Editing a nanobody against the DNA polymerase III alpha subunit

The starting design was a nanobody modelled against a set of strands and a neighbouring helix on the Gram-positive-type DNA polymerase III alpha subunit from candidate-phyla bacteria. All structures and binding effects described here came from calculation rather than experiment. Residues are numbered sequentially along each chain, not by an antibody scheme.

The target, possibly one domain of the protein: MPLPNLSFTVLDTETTGFIPRTNRVIEFASLRIEEGKIVDRFEELIAIPKNDVPPVIQVLTRIRPEALAGKPIFEECKKQILEKIGADTMIVGQNVSFDIKMLKGEGMDLSDRPWIDTSMLASLVFPELASYSLSYVSTVLT

The starting nanobody: QVQLVESGGGLVQVGGSLRLSCVVSGSIGPIFGMGWYRQAPGKRREMVADIYSNGRTYYAGSVKGRFTISRDNAKKTSYLQMNNVKPEDTGVYYCRLSSDRTYWGQGTQVTVSS

A model of the two together, with the target as the first chain:
């Protein structure tokens, strides 16, 4: 009996803060992983009202208001983002419950989707690497 | 510089067929997803078809069963076979390619005439 294919979407967001709806998503990025290999990469910068990115966020994310000029607002790219996440994938990310909450604040409710924190994925797949950073885990998976 | 070159667009009668091609020119790293998007006047760009590096495909509901995406990894080329075209298929078709980032082509016009 064949085993089902394992399909993951690693996602990450950049936001203007930590409070859903009040703070906005300004970048979405994803990797689609099938059978342990990256099969697609996607990223999109997302415009917000007046492109008002707080100065501390500009430093932390390196996303300045000018980079958001001409970019879609979230509603304009929501369908594409949802398609890149995929209906049947395991959602993965560092502290990904935060990203899920922020996306819900933008009107994309993913609360019923299965998800795994990347530290838990590293422990399950590479237990000897439990102390390693997210960037190392991402490198190993690529 | 990486450049995506679309070809095969043009005028086609309702019920007819076209085949679009997209070739990568320039030096690029690993290629993951490839796809086709389209934009009709006054509408946002929408996904038509995607094909991932492992061959898995996805289609917009409006084109499923009529369009087929394929890729030739050795030639760094994707193809969109458009069969039984309808007036609503009219628009600019853009090639998408993911590698170190997402690249977009300049677009090729497809016009379906009745």
């Amino acid at each position: 009996m064949p085993l089902p294919n394992l399909s993951f979407t690693v996602l990450d967001t950049e936001t203007t803060g930590f409070i859903p709806r009040t703070n906005r998503v300004i970048e979405f990025a994803s990797l689609r992983i099938e059978e342990g290999k990256i099969v697609d990469r996607f990223e999109e910068l997302i415009a917000i009202p007046k492109n008002d990115v707080p100065p501390v966020i500009q430093v932390l994310t390196r996303i300045r208001p000018e980079a958001l000029a001409g970019k879609p607002i979230f509603e304009e790219c929501k369908k594409q983002i949802l398609e890149k996440i995929g209906a049947d994938t395991m959602i993965v990310g560092q502290n990904v419950s935060f990203d899920i909450k922020m996306l819900k604040g933008e009107g994309m409710d993913l609360s019923d989707r299965p998800w795994i924190d990347t530290s838990m994925l590293a422990s399950l797949v590479f237990p000897e690497l439990a102390s390693y950073s997210l960037s190392y885990v991402s490198t190993v998976l690529t | 510089q990486v450049q995506l070159v679309e070809s095969g667009g043009g005028l086609v009668q309702v019920g007819g067929s076209l085949r679009l091609s997209c070739v990568v020119s320039g030096s690029i790293g690993p290629i993951f997803g490839m796809g086709w998007y389209r934009q009709a006047p006054g509408k946002r760009r929408e996904m038509v078809a995607d094909i991932y590096s492992n061959g898995r495909t996805y289609y917009a509901g409006s084109v499923k069963g009529r369009f087929t995406i394929s890729r030739d990894n050795a030639k760094k080329t994707s193809y969109l076979q458009m069969n039984n075209v309808k007036p609503e298929d009219t628009g600019v078709y853009y090639c998408r390619l993911s590698s170190d980032r997402t690249y977009w082509g300049q677009g090729t016009q497809v016009t379906v005439s009745s």

The nanobody's three binding loops, CDR1 to CDR3, met the target's strands around R32, E34 and I38 to E43. Binder F32 rested on I38, D40 and R41, while framework residues Y37 and R44 reached the target's helix at Q80 and E76. Each candidate was made from the best design so far, called the template, and compared with it.

The first candidate combined G33L and S53K, and its computed binding went down sharply. Binder G33 in CDR1 and S53 in CDR2 had made backbone hydrogen bonds to the target's D40 and V39, respectively. The candidate could not be placed reliably on the target. Leucine may have crowded the space by D40, but the lysine could also have been responsible.

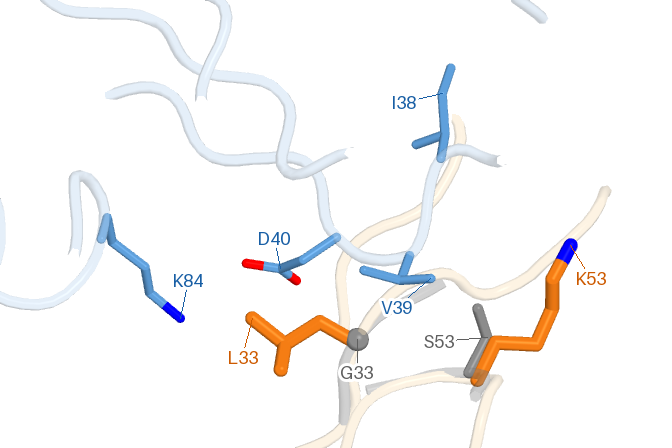
G33L and S53K overlaid on the template's pose near target V39 and D40, with old side chains gray, new ones orange and target residues blue. Here and below, any dashes link polar atoms that lie close in one sampled model; the text goes by what most predictions agree on, which may be fewer bonds.

D50T with R56H was expected to give a far weaker binder. These CDR2 residues had formed salt bridges, D50 with the target's K84 and R56 with its E34. Threonine is neutral and histidine mostly so, and the loss of charge pairing may explain why no dependable binding arrangement emerged.

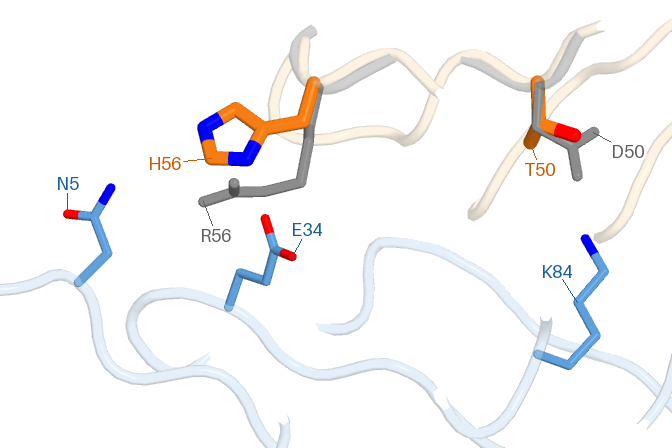
D50T and R56H overlaid on the template's pose, with target E34 and K84.

Y52K and Y58I together greatly reduced predicted binding. In CDR2, Y52 had lain against the target's R32, V39 and D40, and Y58 had hydrogen-bonded to R32. The edits removed both rings and risked putting a positive charge beside that arginine, though with the complex uncertain, neither could be singled out.

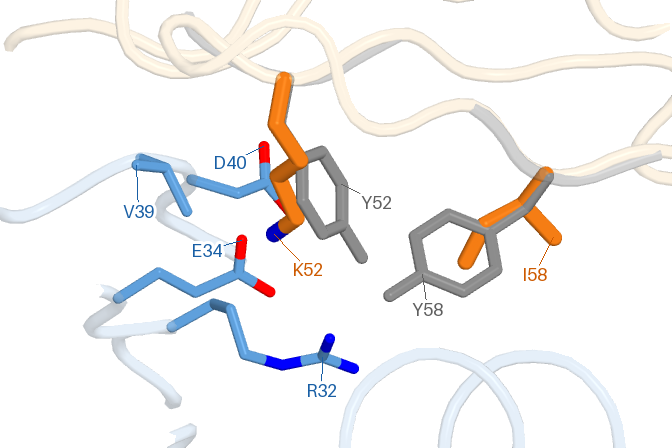
Y52K and Y58I overlaid on the template's pose, with target R32, V39 and D40.

S98M, in CDR3, was predicted to weaken binding. The serine had nestled against the target's R41, hydrogen-bonding to its backbone and to D40. Methionine is longer and has no hydroxyl, so it probably suited this polar spot poorly, and its placement remained unclear.

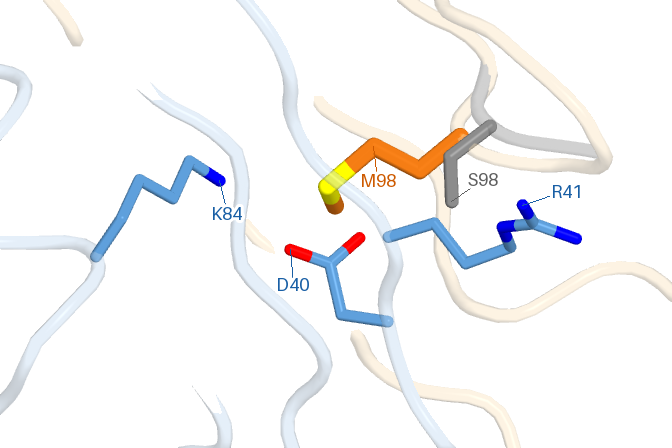
S98M overlaid on the template's pose beside target D40 and R41.

With S98L, computed binding fell steeply. Leucine likewise could not replace the serine's hydrogen bonds to the target's D40 and R41, and no reliable complex was found. The two results suggested a need for a small polar side chain here, so the starting design remained the template.

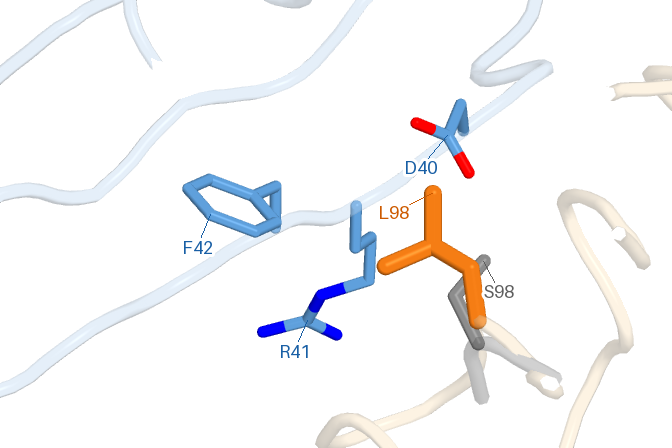
S98L overlaid on the template's pose beside target D40, R41 and F42.

P30E with S53L greatly improved predicted binding. Position 30, in CDR1, had no lasting contact with the target as either residue. L53 kept the backbone hydrogen bond to the target's V39 and added a hydrophobic contact with that valine. This was a plausible source of the gain, although an indirect effect of E30 could not be excluded. Both edits entered the template.

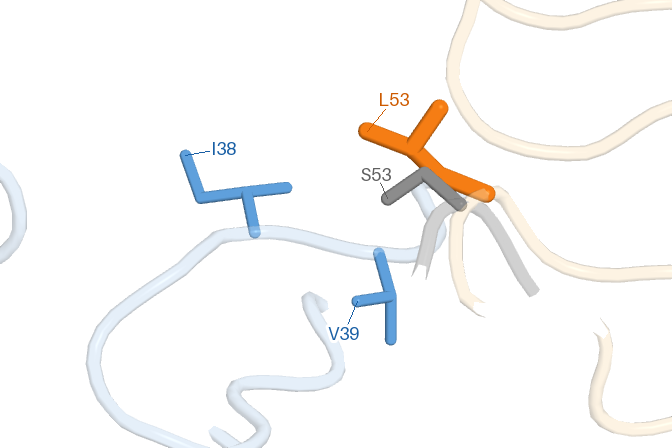
S53L beside target I38 and V39.

G33T and Y52W were together predicted to strengthen binding. Where glycine had offered only its backbone, T33 hydrogen-bonded to the target's D40 and to the backbone of R41. W52 kept the tyrosine's contacts with R32, V39 and D40 and added a hydrogen bond to D40, which tryptophan's ring NH is suited to donate.

The surrounding interface shifted too. Binder R56 gained a salt bridge with target E83, and binder D50 came near the similarly charged D40. Binder Y37 and R44 no longer rested on Q80 and E76, and N54 lost a hydrogen bond to E34. The new bonds may have outweighed these costs, and both edits were carried forward.

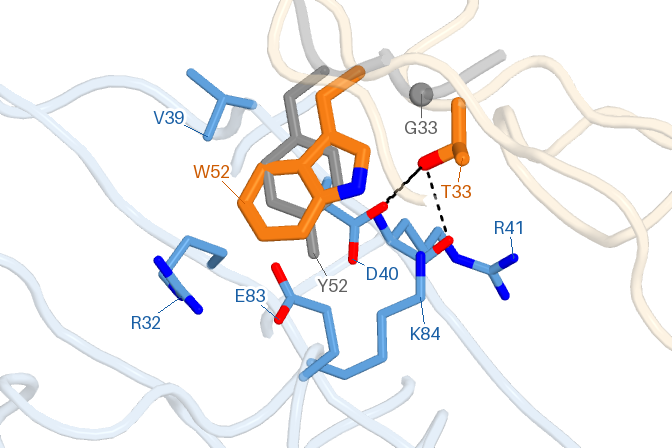
G33T and Y52W with target R32, V39, D40 and R41.

R96S, in CDR3, was expected to give a stronger binder. The arginine had begun in a salt bridge with the target's D40, unfavorably close to K84, but in this template it hydrogen-bonded to the backbone of E43. Serine made no persistent contact. Instead, framework R44 settled against the target's K71 and P72, and framework R45 formed a backbone hydrogen bond with G70. Removing the long, charged side chain may have let the framework sit closer to this target loop. S96 joined the template.

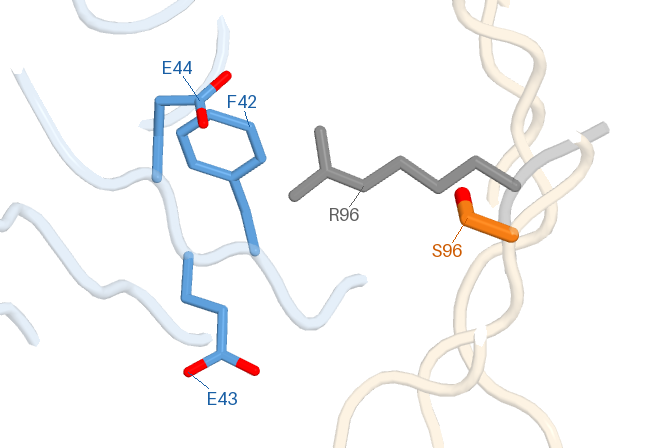
R96S near target F42, E43 and E44.

T33P with T102V was predicted to weaken binding severely. T33 had bonded to the target's D40 and R41, while T102 in CDR3 had bonded to R41 and E43 and lain against E43. Valine keeps threonine's shape without its hydroxyl, and proline lacks both the hydroxyl and a backbone NH. Either loss could account for the absence of a credible complex.

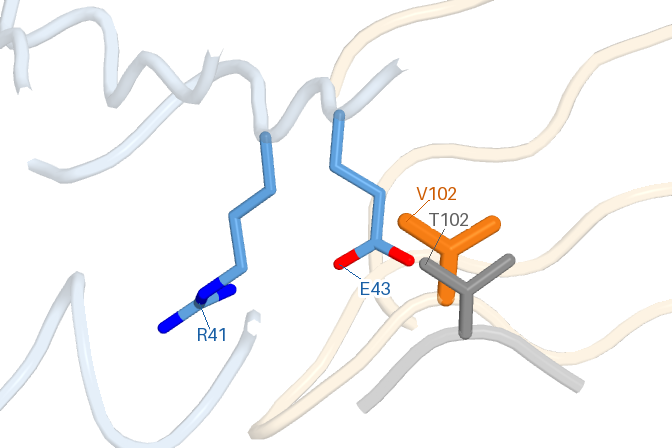
T102V beside target R41 and E43.

For D50N and R101P, predicted binding was much reduced. Asparagine would relieve binder D50's repulsion from target D40, but would also give up its salt bridge with K84. R101 in CDR3 had only grazed the target's R41 and E43, yet proline there could have distorted the loop. The candidate's position was too uncertain to distinguish these explanations.

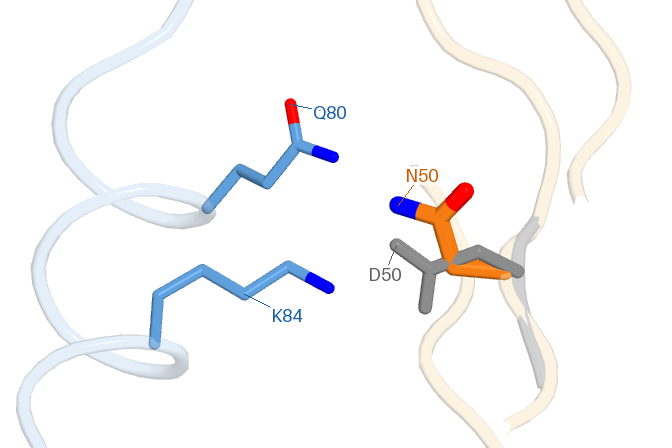
D50N overlaid on the template's pose, with target Q80 and K84.

T33I sent computed binding down sharply. Isoleucine branches like threonine but is larger and cannot make side-chain hydrogen bonds to the target's D40 or the R41 backbone. No trustworthy complex emerged. Since glycine had been tolerated, the likely problem was nonpolar bulk against polar groups as well as the missing hydroxyl.

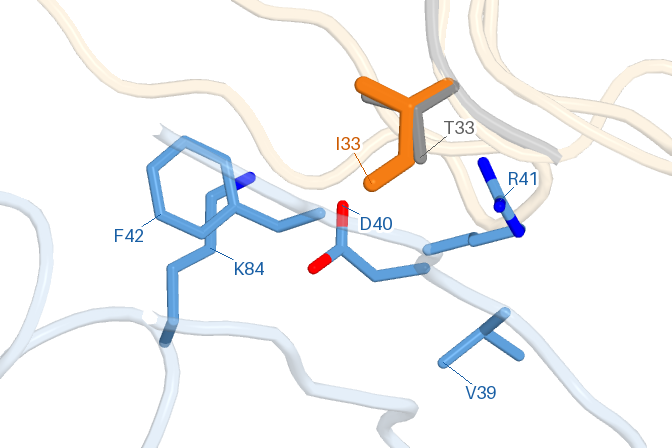
T33I overlaid on the template's pose beside target V39, D40 and R41.

R56K with Y58W was expected to make a weaker binder. K56 stayed near the target's positive R32, as arginine had, but lost the salt bridge to E83, perhaps because lysine has less reach. Y58 by now lay against the target's helix at Q80 and E83, and tryptophan kept those contacts. Binder T102 also lost its backbone hydrogen bond to E43. The lost bonds offered a likely explanation, without establishing which edit caused the decline.

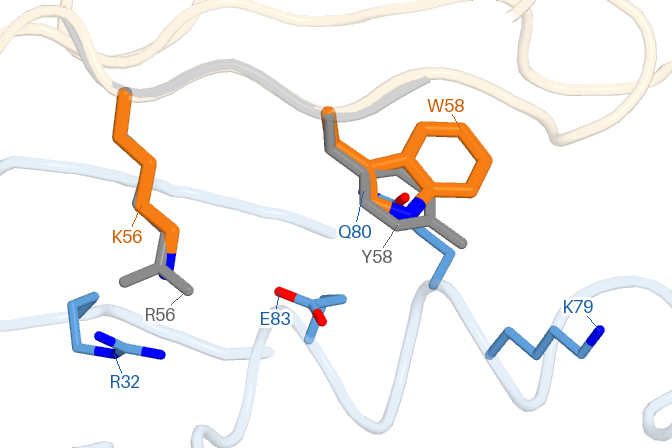
R56K and Y58W with target R32, Q80 and E83.

D50Q and R56E greatly reduced predicted binding. Glutamine removed the charge that had paired with the target's K84. Glutamate at 56 might have suited the nearby R32, but would face its former partner E83 with a matching negative charge. The complex could not be modelled with confidence, consistent with a need for one or both salt bridges.

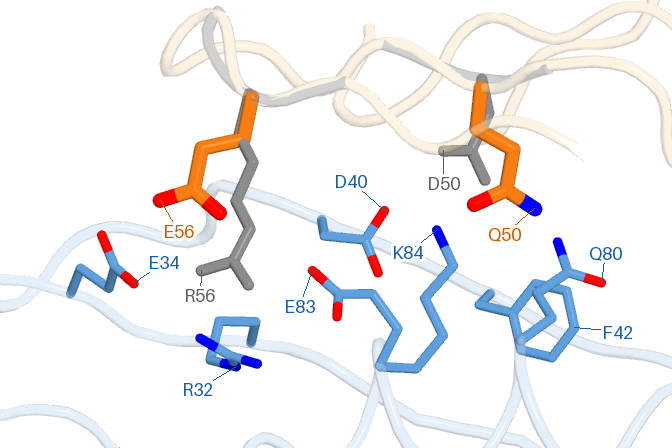
D50Q and R56E overlaid on the template's pose, with target R32, E83 and K84.

With N54Y and Y58T, computed binding dropped a long way. In this template, N54 in CDR2 again hydrogen-bonded to the target's E34 and touched V39, and tyrosine kept only the V39 contact. The small T58 lost Q80 and merely brushed E83, while binder R45 drew away from target K71. Contact with both the strands and the helix had thinned, and either loss may have mattered.

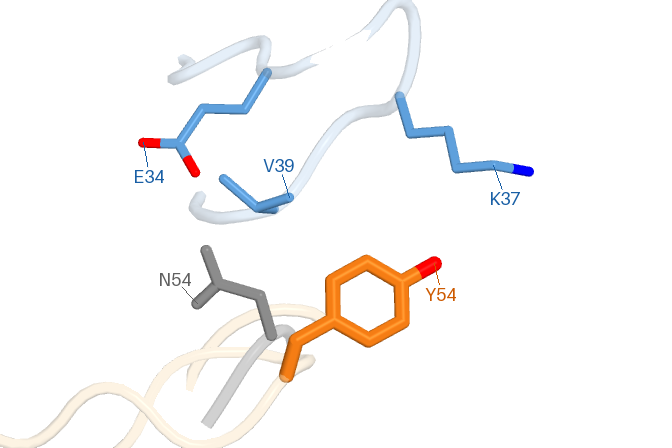
N54Y with target E34, K37 and V39.

N54S with Y58R was expected to be a much weaker binder. Serine may have been too short to maintain the bond to the target's E34, and arginine replaced the ring on Q80 and E83 with a flexible, charged chain near K79 and K84. These remained possibilities, as the candidate had no well-defined placement.

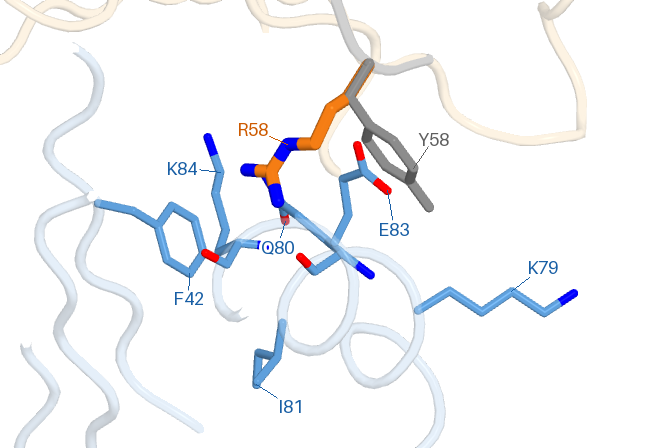
Y58R overlaid on the template's pose, with target K79, Q80, E83 and K84.

N54L greatly reduced predicted binding. Leucine, similar in size to asparagine, still touched the target's V39 but could not hydrogen-bond to E34. Binder S99 also lost a backbone hydrogen bond to R41, and binder R45 moved away from K71. This single edit suggested that position 54 needed asparagine's amide, even though leucine had been accommodated next door at 53.

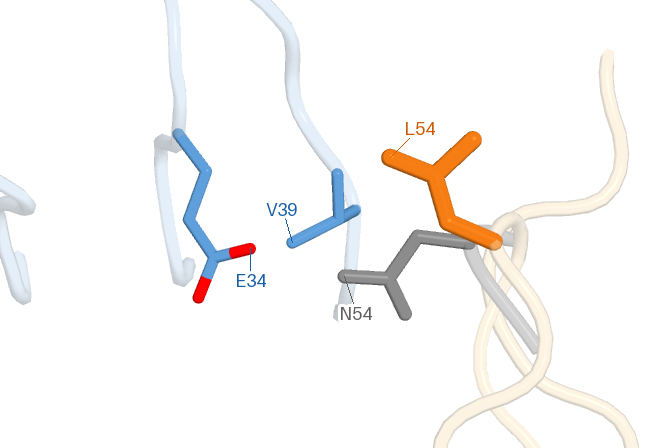
N54L beside target E34 and V39.

W52D with R101G was predicted to weaken binding greatly. Aspartate removed the broad ring covering the target's R32, V39 and D40, and replaced a hydrogen-bond donor with a negative charge beside D40. Glycine cost little direct contact but may have loosened CDR3. No convincing complex formed in the model, and the template was kept.

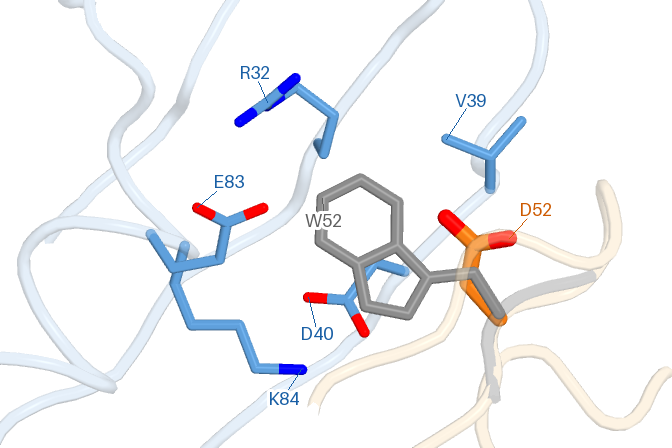
W52D overlaid on the template's pose beside target R32, V39 and D40.

The best design overall carried P30E, G33T, Y52W, S53L and R96S. It had a confidently modelled interface and was expected to be a far stronger binder than the start.

Its sequence: QVQLVESGGGLVQVGGSLRLSCVVSGSIGEIFTMGWYRQAPGKRREMVADIWLNGRTYYAGSVKGRFTISRDNAKKTSYLQMNNVKPEDTGVYYCSLSSDRTYWGQGTQVTVSS

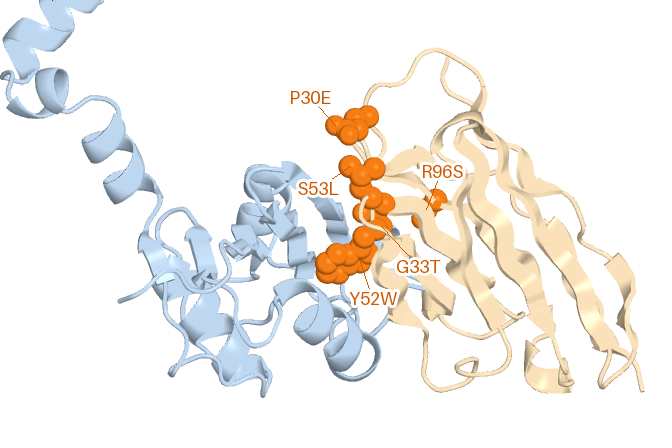
The whole final complex, with the target pale blue, the binder pale orange and side chains that differ from the start as orange spheres.

The predictions favored a binder that surrounds the target's V39 to E43 stretch with fitted rings and small hydrogen-bonding groups. Binder F32 and W52 supplied the rings, L53 covered V39, and T33, S98 and T102 bonded to D40, R41 and E43 between them. Asparagine was preferred at 54, facing E34. At the target's helix, the favored arrangement was an acid at 50 for K84, arginine at 56 for E83 and tyrosine at 58 against Q80 and E83, though these were only tested in paired edits. A small serine at 96 was favored over arginine, and came with framework contacts to the target's G70 to P72 loop.

The clearest changes to avoid were larger nonpolar side chains at binder positions 33 and 98 and leucine at 54. Paired edits also argued against removing the rings at 52 and 58 or the charges at 50 and 56. Overall, the predictions favored adding nonpolar contact where the existing hydrogen bonds could be kept.